The target was a DNA repair protein.

Target sequence: MKILVMVLNTERAVKEGASRLRGYIASKFKEYPILHHHIEEAGYLYTYPRVQYKIIEGTPIILGIEEGADILKRIADEIDKLELGGSTYKVESVQMNALRGELGACRENRHYKFLTHWLALNPGNYERYKEISDWRTKKEFLNGILVGNILSMCKSLDYVVDRKLYVHSLLYDEQVEYKAIPLIGFGGEFRVNFRIPDFFGLGKGVSQGFGVVKRK

Starting minibinder sequence: SRRAYRDLARFTPHEHRILQEGLALVVAAAQDPEPVEFIFIHKGNGFELRPDGTVVVSNRGETLAELTVDEARALAEAPDFRERLLGLAA

Computed backbone of the complex, before any changes:
């Protein structure tokens, strides 16, 4: 599949979150509805976002997949500043790396790190997670959710998974904010017999920079 | 074109250094087998590494030149980068 990673080199590190970046870009380029797209939170109509907004260590990064990649390339020359919640950042340069990325089950375990917190829990599984006292059981619960997130992403991207996925994770939980609501987020690492392109997101809030994965 | 030349001539020495560094990034990307293409943009000026190994130099949508990687490297390393870049716009 076609992937484009856009890096916005701002004059100084951005302190705001990716939701502000999404709001600015989507509002500036209203003619492209794909820039407004987000994951349906209820999970009823799950669609993996073809445009994803991220702030990684103060650097704005926008991921485009297929049509999202084409639109990002088209608008790149028009991004000369970011107006984020009262802050203005000059964009000094834009770098774009366009490649063909692969999703795929593989025989070897691949090691991944979350660059941003993974929002694994929804209202339905949040109460069950909190009731688990045993660390091993919590880990297995989260591993199952992670497999489900990968499978849902693959389904939305029309990719057929041809073998069982095995996840081993080393995670910690932390309170985070999502749309001004406190949630439990997860940081850390995992291994899975699956190829995930760098900067793909998993879980809730993918279009807004949560659950960002990078190969370790 | 005269428009592209005038646009680039108004750039400060700092802005020309950004362009030169950007071209160096494009040349470095040519050594990596993974990317299909790499694009650097600064104030309407672009350097694009295409999959066929050509480096496109552009100003605000106008193609100024299509360089080989070796030609792009020579330009990126040139002490007279500004003069050579302006020469492409002439």
């Amino acid at each position: 599949m076609k992937i484009l990673v856009m890096v916005l080199n701002t004059e100084r590190a951005v302190k705001e979150g990716a939701s502000r970046l999404r709001g600015y870009i989507a509002s500036k380029f209203k003619e492209y509805p794909i820039l407004h797209h987000h994951i349906e939170e209820a999970g009823y109509l799950y669609t993996y976002p073809r445009v994803q907004y991220k702030i990684i260590e103060g650097t704005p990064i926008i991921l485009g997949i297929e049509e999202g990649a084409d639109i990002l390339k088209r608008i790149a020359d028009e991004i000369d500043k970011l107006e984020l919640g009262g802050s203005t950042y000059k964009v000094e340069s834009v770098q774009m790396n366009a490649l063909r990325g692969e999703l795929g089950a593989c025989r070897e375990n691949r090691h991944y790190k979350f660059l941003t917190h993974w929002l694994a829990l929804n209202p339905g599984n949040y109460e069950r997670y909190k009731e688990i006292s045993d660390w091993r059981t919590k880990k297995e619960f989260l591993n199952g959710i992670l497999v489900g997130n990968i499978l849902s992403m693959c389904k939305s991207l029309d990719y057929v998974v041809d073998r069982k996925l095995y996840v081993h994770s080393l995670l910690y939980d932390e309170q985070v904010e999502y749309k001004a609501i406190p949630l439990i987020g997860f940081g850390g690492e995992f291994r899975v017999n699956f190829r995930i392109p760098d900067f793909f997101g998993l879980g809730k809030g993918v279009s807004q920079g949560f659950g960002v994965v990078k190969r370790k | 074109s005269r428009r592209a030349y005038r646009d680039l001539a108004r750039f400060t020495p700092h802005e020309h250094r950004i362009l030169q560094e950007g071209l160096a990034l494009v040349v470095a990307a040519a050594q990596d087998p993974e990317p299909v293409e790499f694009i650097f943009i600064h104030k309407g000026n672009g350097f694009e590494l295409r999959p066929d190994g050509t480096v496109v130099v552009s100003n605000r949508g106008e193609t100024l030149a299509e360089l080989t990687v070796d030609e792009a490297r020579a330009l990126a390393e040139a002490p007279d980068f500004r003069e050579r870049l302006l020469g492409l716009a002439a």

All structures and effects described here were computed rather than measured, with each outcome resting on how a predicted interface was rated.

The first variant swapped binder Ile39 to Gln and Ile41 to Leu, both in the first strand. Ile39 lay against target Lys73 and Met96, and Ile41 against target Ala76 and Asp77. This variant was predicted to bind less tightly than the start, which remained the running best. Both positions kept their backbone hydrogen bonds, but Gln39 lost Lys73, and Leu41 traded Asp77 for Met96. A polar amide may have covered this patch less well than Ile, though the two swaps were not separated.

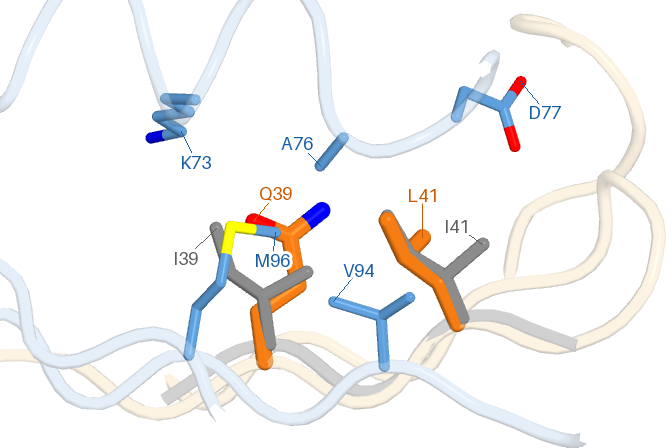
Ile39 to Gln and Ile41 to Leu, with old side chains gray, new ones orange, and target Lys73, Ala76, Asp77, Val94 and Met96 blue. Here and below, any dashes link polar atoms that lie close in one sampled model; the text goes by what most predictions agree on, which may be fewer bonds.

Next, Ile41 to Leu was paired with Glu48 to His, in the binder's second strand, where Glu48 formed a salt bridge with target Lys73. On this prediction, the pair would make binding stronger, and it became the running best. Leu41 reached target Met96 while keeping Ala76 and Asp77, and His48 only grazed Lys73. The extra hydrophobic contact may have outweighed the lost salt bridge, but neither swap could be credited alone.

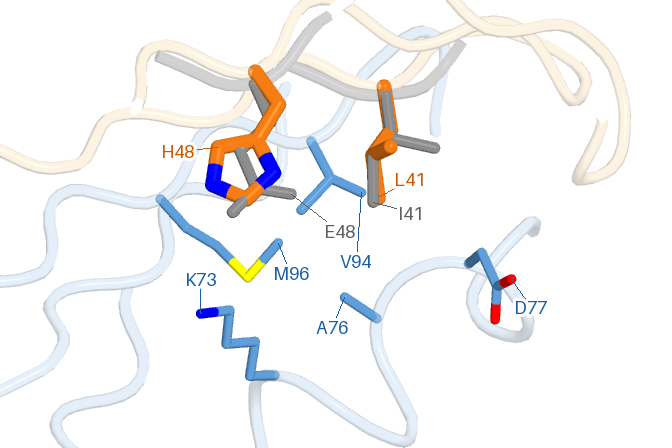
Ile41 to Leu and Glu48 to His, with target Lys73, Ala76, Asp77, Val94 and Met96.

Binder Glu37 to Phe replaced a first-strand residue that made a salt bridge to target Lys73 and both touched Ala98 and hydrogen-bonded to its backbone. The predicted effect on affinity was strongly detrimental, so Glu37 stayed. Phe37 still rested on Ala98 but lost both polar interactions, apparently with nothing to replace them.

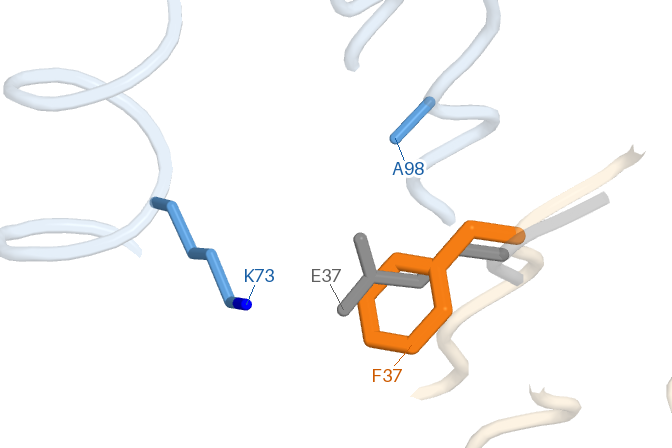
Glu37 to Phe, beside target Lys73 and Ala98.

In the binder's second helix, Leu25 to Ile changed a residue that only brushed target Gln95. The variant was predicted to preserve affinity and was not carried forward. Ile25 made fuller contact with Gln95, but a hydrophobic group against this polar side chain probably added little.

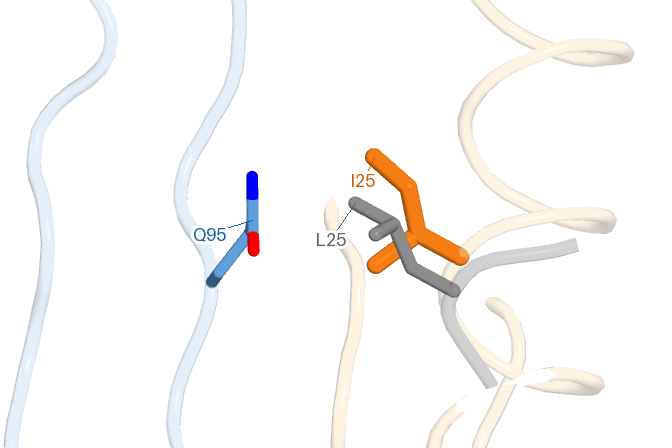
Leu25 to Ile, beside target Gln95.

Binder Leu41 to Phe put a ring where Leu touched target Ala76, Asp77 and Met96. The result was modelled as a looser binder than the running best, and Leu stayed. Phe41 kept all three neighbours and the backbone hydrogen bond to target Val94, so the contacts did not explain the drop. A rigid ring may simply have fitted less comfortably between the target's helix and strand.

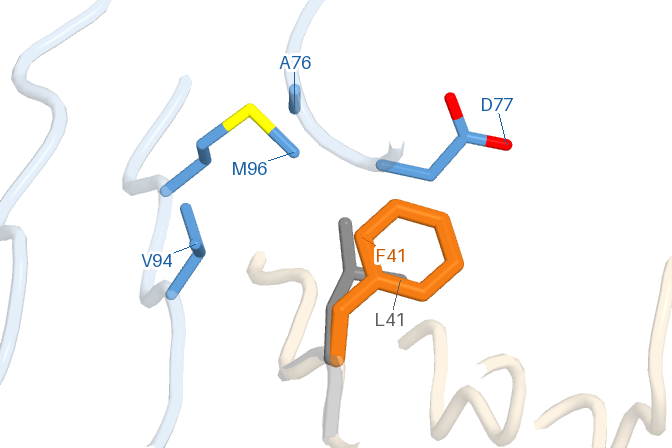
Leu41 to Phe, with target Ala76, Asp77, Val94 and Met96.

Glu37 to His returned to the binder residue that linked target Lys73 and Ala98. Relative to the running best, it was expected to bind far worse, and it was dropped. His37 kept its contact and backbone bond with Ala98 but lost the salt bridge. Binder Ile39 also came away from Lys73, and Leu41 from target Asp77. A mostly neutral His seemed unable to hold Lys73, which may have loosened the binder along the target's helix.

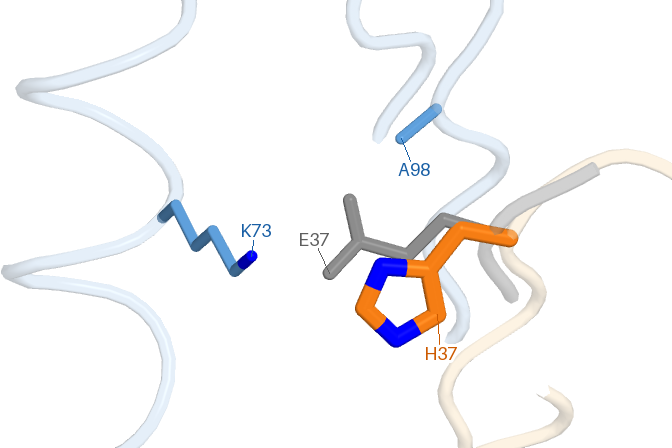
Glu37 to His, beside target Lys73 and Ala98.

His14 to Leu altered a residue in the binder's second helix that scarcely reached target Glu92. The variant was predicted to bind about as tightly as the running best, and His14 was retained. Leu14 had no consistent target contact, suggesting that the marginal one it replaced had contributed little.

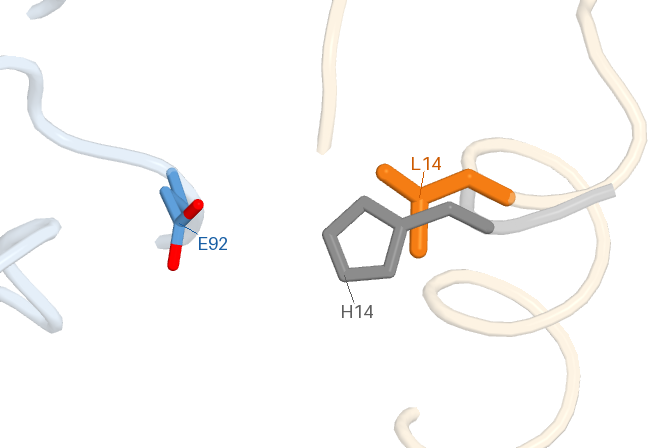
His14 to Leu, with target Glu92.

Binder Glu37 to Leu came together with Phe38 to Tyr. Glu37 held target Lys73 and Ala98, while Phe38 lay across target Gln95 and Asn97. On this prediction, the swaps would make binding weaker, and neither was kept. The binder shifted, leaving Leu37 faintly touching target Met96 and Asn97 and Tyr38 making a backbone hydrogen bond with Met96. Binder Phe40 and Leu41 lost target Ser93 and Met96, respectively. Removing the anchor at 37 may have let the strand slide, although Tyr38 could have contributed.

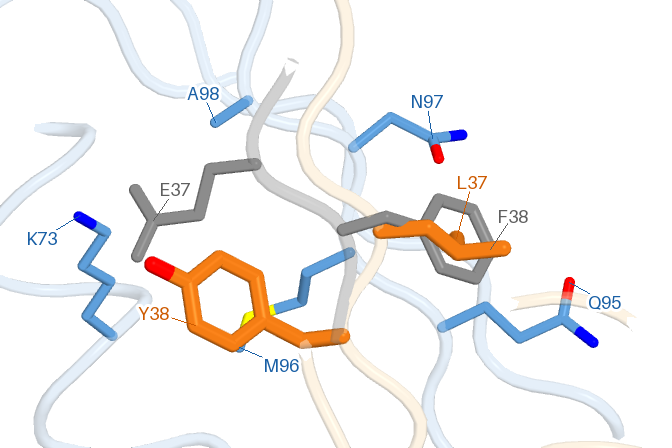
Glu37 to Leu and Phe38 to Tyr, with target Lys73 and Gln95 through Ala98.

His42 to Ala trimmed a residue at the end of the binder's first strand that hydrogen-bonded to the backbone of target Glu92. The computed effect on affinity was beneficial, making this the running best. Ala42 gave up that bond and settled against target Ser93. A methyl group probably fitted more easily here, and an exposed hydrogen bond is often worth little because water competes for it.

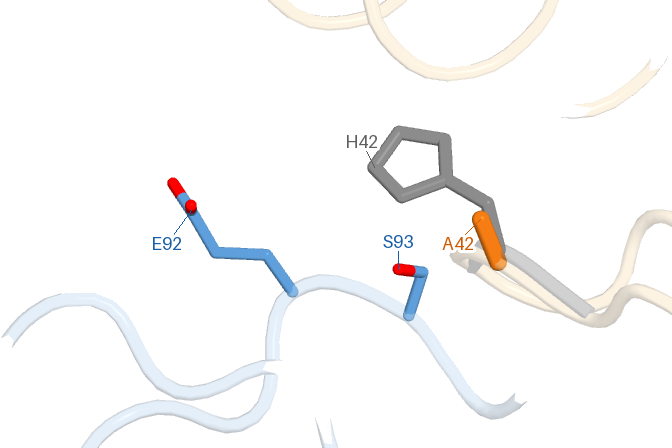
His42 to Ala, beside target Glu92 and Ser93.

Binder Phe38 to Tyr was then tried alone, adding a hydroxyl to the ring over target Gln95 and Asn97. It was predicted to be affinity-preserving, and Phe38 stayed. Tyr38 hydrogen-bonded to Gln95 and still touched Asn97, so the new bond may have roughly repaid the cost of taking water off the hydroxyl.

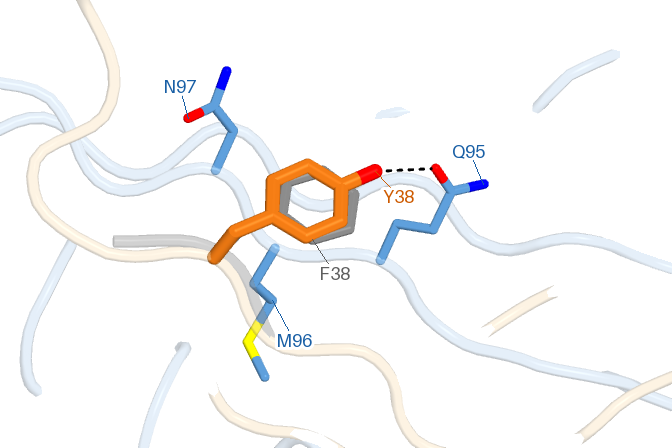
Phe38 to Tyr, with target Gln95, Met96 and Asn97.

Another variant combined binder Phe38 to Ile with Ile39 to Trp. The old residues touched target Gln95 and Asn97, and Lys73 and Met96, respectively. It was modelled as about as tight a binder as the running best and was not adopted. Ile38 made only glancing contacts, while Trp39 added target Ala98. Binder Pro35 gained target Leu99, and Val36 a backbone bond to Ala98, but Glu37 lost its salt bridge and its packing against Ala98, and Leu41 lost target Asp77. The gains and losses plausibly cancelled.

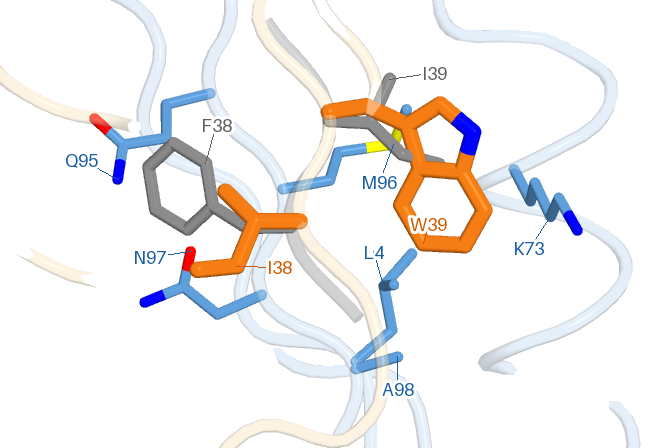
Phe38 to Ile and Ile39 to Trp, with target Leu4, Lys73 and Gln95 through Ala98.

Pro35 to Thr changed the loop just before the binder's first strand, where Pro had no lasting target contact. Relative to the running best, it was expected to bind better, and it was carried forward. Thr35 hydrogen-bonded to target Asn97. Binder Val36 gained a backbone bond to target Ala98 and contact with Leu99, and Phe38 reached target Met96. Besides supplying a hydroxyl, the swap probably freed the backbone to extend the pairing between the strands.

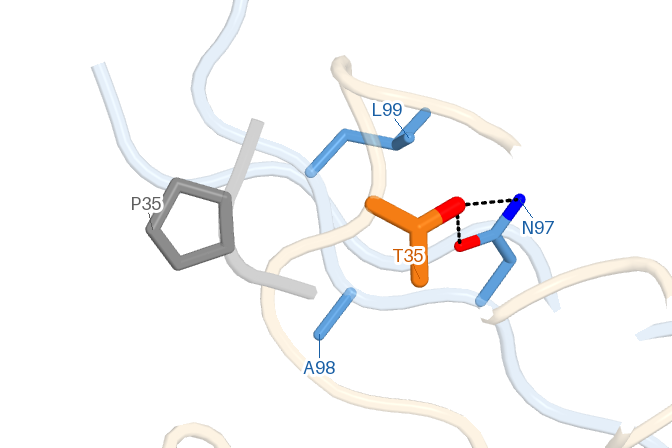
Pro35 to Thr, with the old binder laid onto the new pose beside target Asn97, Ala98 and Leu99.

Binder Phe38 to Tyr was next paired with Thr54 to Ile. Phe38 now touched target Gln95, Met96 and Asn97, whereas Thr54, in the third strand, had no regular target partner. This variant was predicted to bind less tightly than the running best and was set aside. Tyr38 bonded to Gln95 and binder Phe40 gained contact there, but Leu41 lost target Ala76, Asp77 and Met96. Ile54 found no partner either. The loss around Leu41 was a likely cause, whether it came indirectly from Ile54 or from Tyr38 behaving differently alongside Thr35.

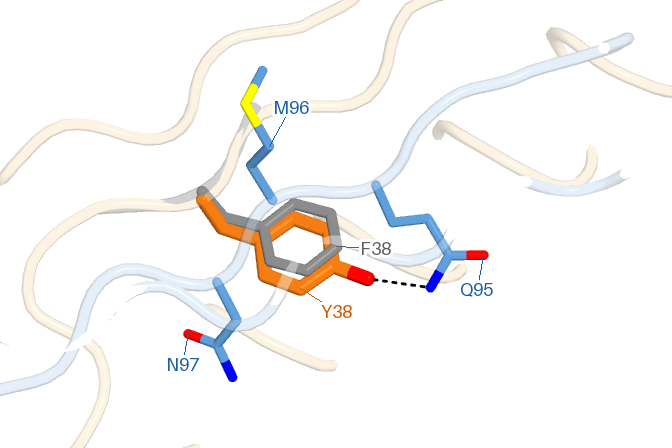
Phe38 to Tyr, with target Gln95, Met96 and Asn97.

Binder Phe38 to Ser removed the ring from target Gln95, Met96 and Asn97 altogether. On this prediction, binding would be little different, and the running best stood. Ser38 hydrogen-bonded to Gln95 and Asn97, binder Leu25 met Gln95, and binder Glu34 gained a backbone bond to target Arg100. Meanwhile Thr35 lost its bond to Asn97, and Leu41 lost Met96. Polar contacts seemed able to stand in for a ring over these two amides.

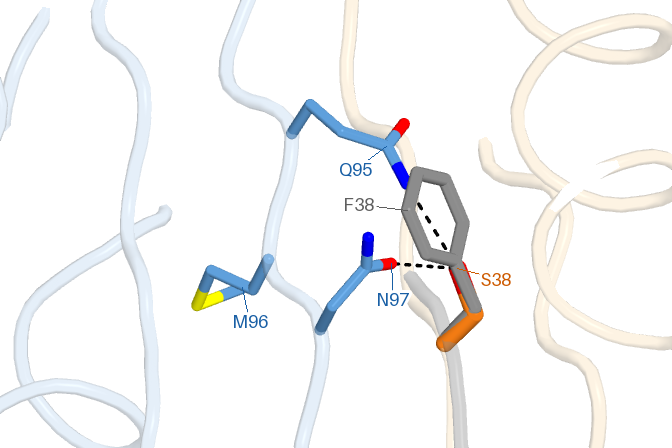
Phe38 to Ser, with target Gln95, Met96 and Asn97.

Phe38 to Tyr was also combined with Phe40 to Pro, changing the binder rings that covered target Gln95 through Asn97 and Ser93, respectively. The predicted effect on affinity was severely detrimental, and both rings stayed. Tyr38 kept only Gln95, Pro40 hardly reached target Val94, and binder Ile39 lost target Lys73. Proline lacks a backbone NH and distorts strands, making it the likelier cause, though it was not tested alone.

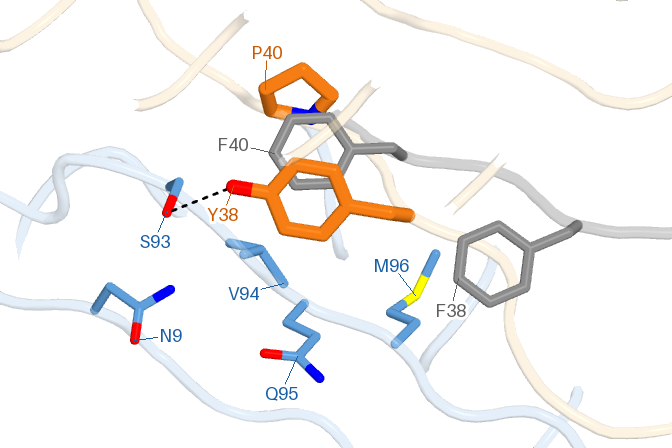
Phe38 to Tyr and Phe40 to Pro, with the old binder laid onto the new pose near target Asn9 and Ser93 through Met96.

Binder Thr35 to Tyr came with Ile39 to His. Thr35 had bonded to target Asn97, and Ile39 had rested on target Lys73 and Met96. The variant was predicted to be affinity-lowering and was not kept. Tyr35 lost the bond and merely skimmed target Ala98 and Leu99, while His39 kept its predecessor's contacts. New links from binder Leu25, Glu34 and Val36 to target Gln95, Arg100 and Ala98, respectively, did not compensate. The bulk at 35, the greater polarity at 39, or both may have been responsible.

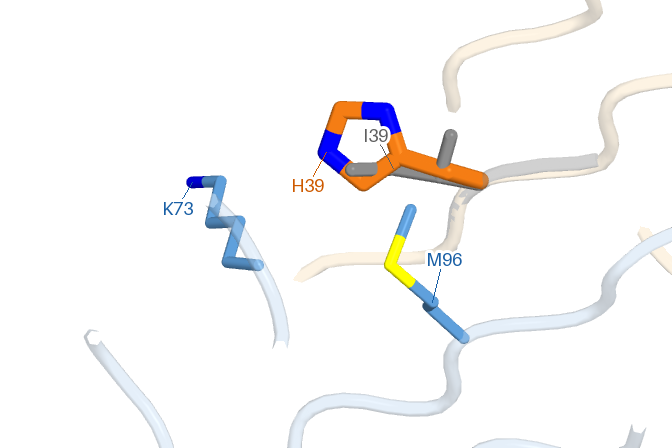
Ile39 to His, beside target Lys73 and Met96.

Binder Glu37 to Tyr replaced the residue that paired its charge with target Lys73 and its backbone with Ala98. The resulting binder was computed to be about as tight as the running best, so Glu37 remained. Tyr37 kept the backbone bond and lay against target Leu4, Lys73 and Ala98. Binder Val36 gained packing against Ala98, while Ile39 lost Lys73. This broader contact may have replaced the salt bridge. Phe had failed to do so, but it was tried before Ala42 and Thr35 were present, so the hydroxyl alone could not be credited.

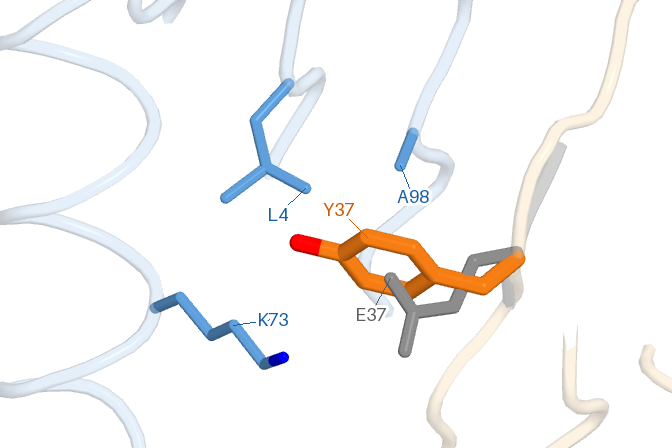
Glu37 to Tyr, with target Leu4, Lys73 and Ala98.

The best design overall carried Pro35 to Thr, Ile41 to Leu, His42 to Ala and Glu48 to His. It was predicted to bind far better than the start, with a confidently modelled interface.

Final sequence: SRRAYRDLARFTPHEHRILQEGLALVVAAAQDPETVEFIFLAKGNGFHLRPDGTVVVSNRGETLAELTVDEARALAEAPDFRERLLGLAA

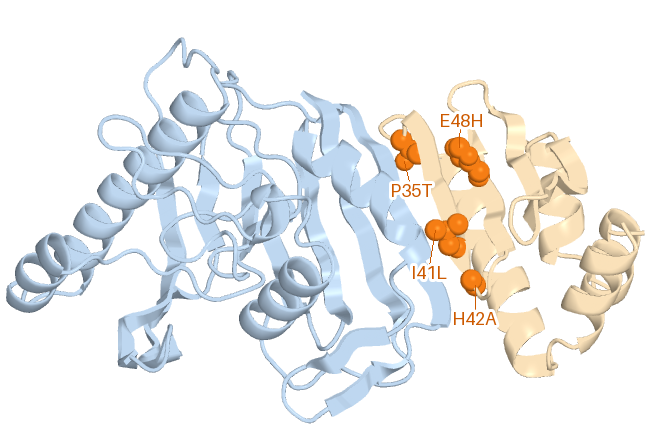
The whole final complex, with the target pale blue, the binder pale orange, and side chains that differ from the start as orange spheres.

The predictions favored a binder strand paired with the target's strand, through backbone bonds from binder Val36 and Glu37 to target Ala98, Ile39 to Met96, and Leu41 to Val94. On the face toward the target's helix, they favored aliphatic side chains, Ile at 39 and Leu at 41, and a residue at 37 that engaged target Lys73. Glu did that by charge, and Tyr matched it by packing in the final background. Small residues suited the strand's ends, with Thr35 bonding to target Asn97 and Ala42 fitting against target Ser93.

Binder position 38 accepted Phe, Tyr or Ser, the helix swaps at 14 and 25 made little difference, and the salt bridge from 48 was dispensable. The predictions argued against Phe or His at 37 and Phe at 41. With less certainty, because these came in pairs, they also disfavored Pro at 40, Gln or His at 39, Leu at 37, Tyr at 35 and Ile at 54.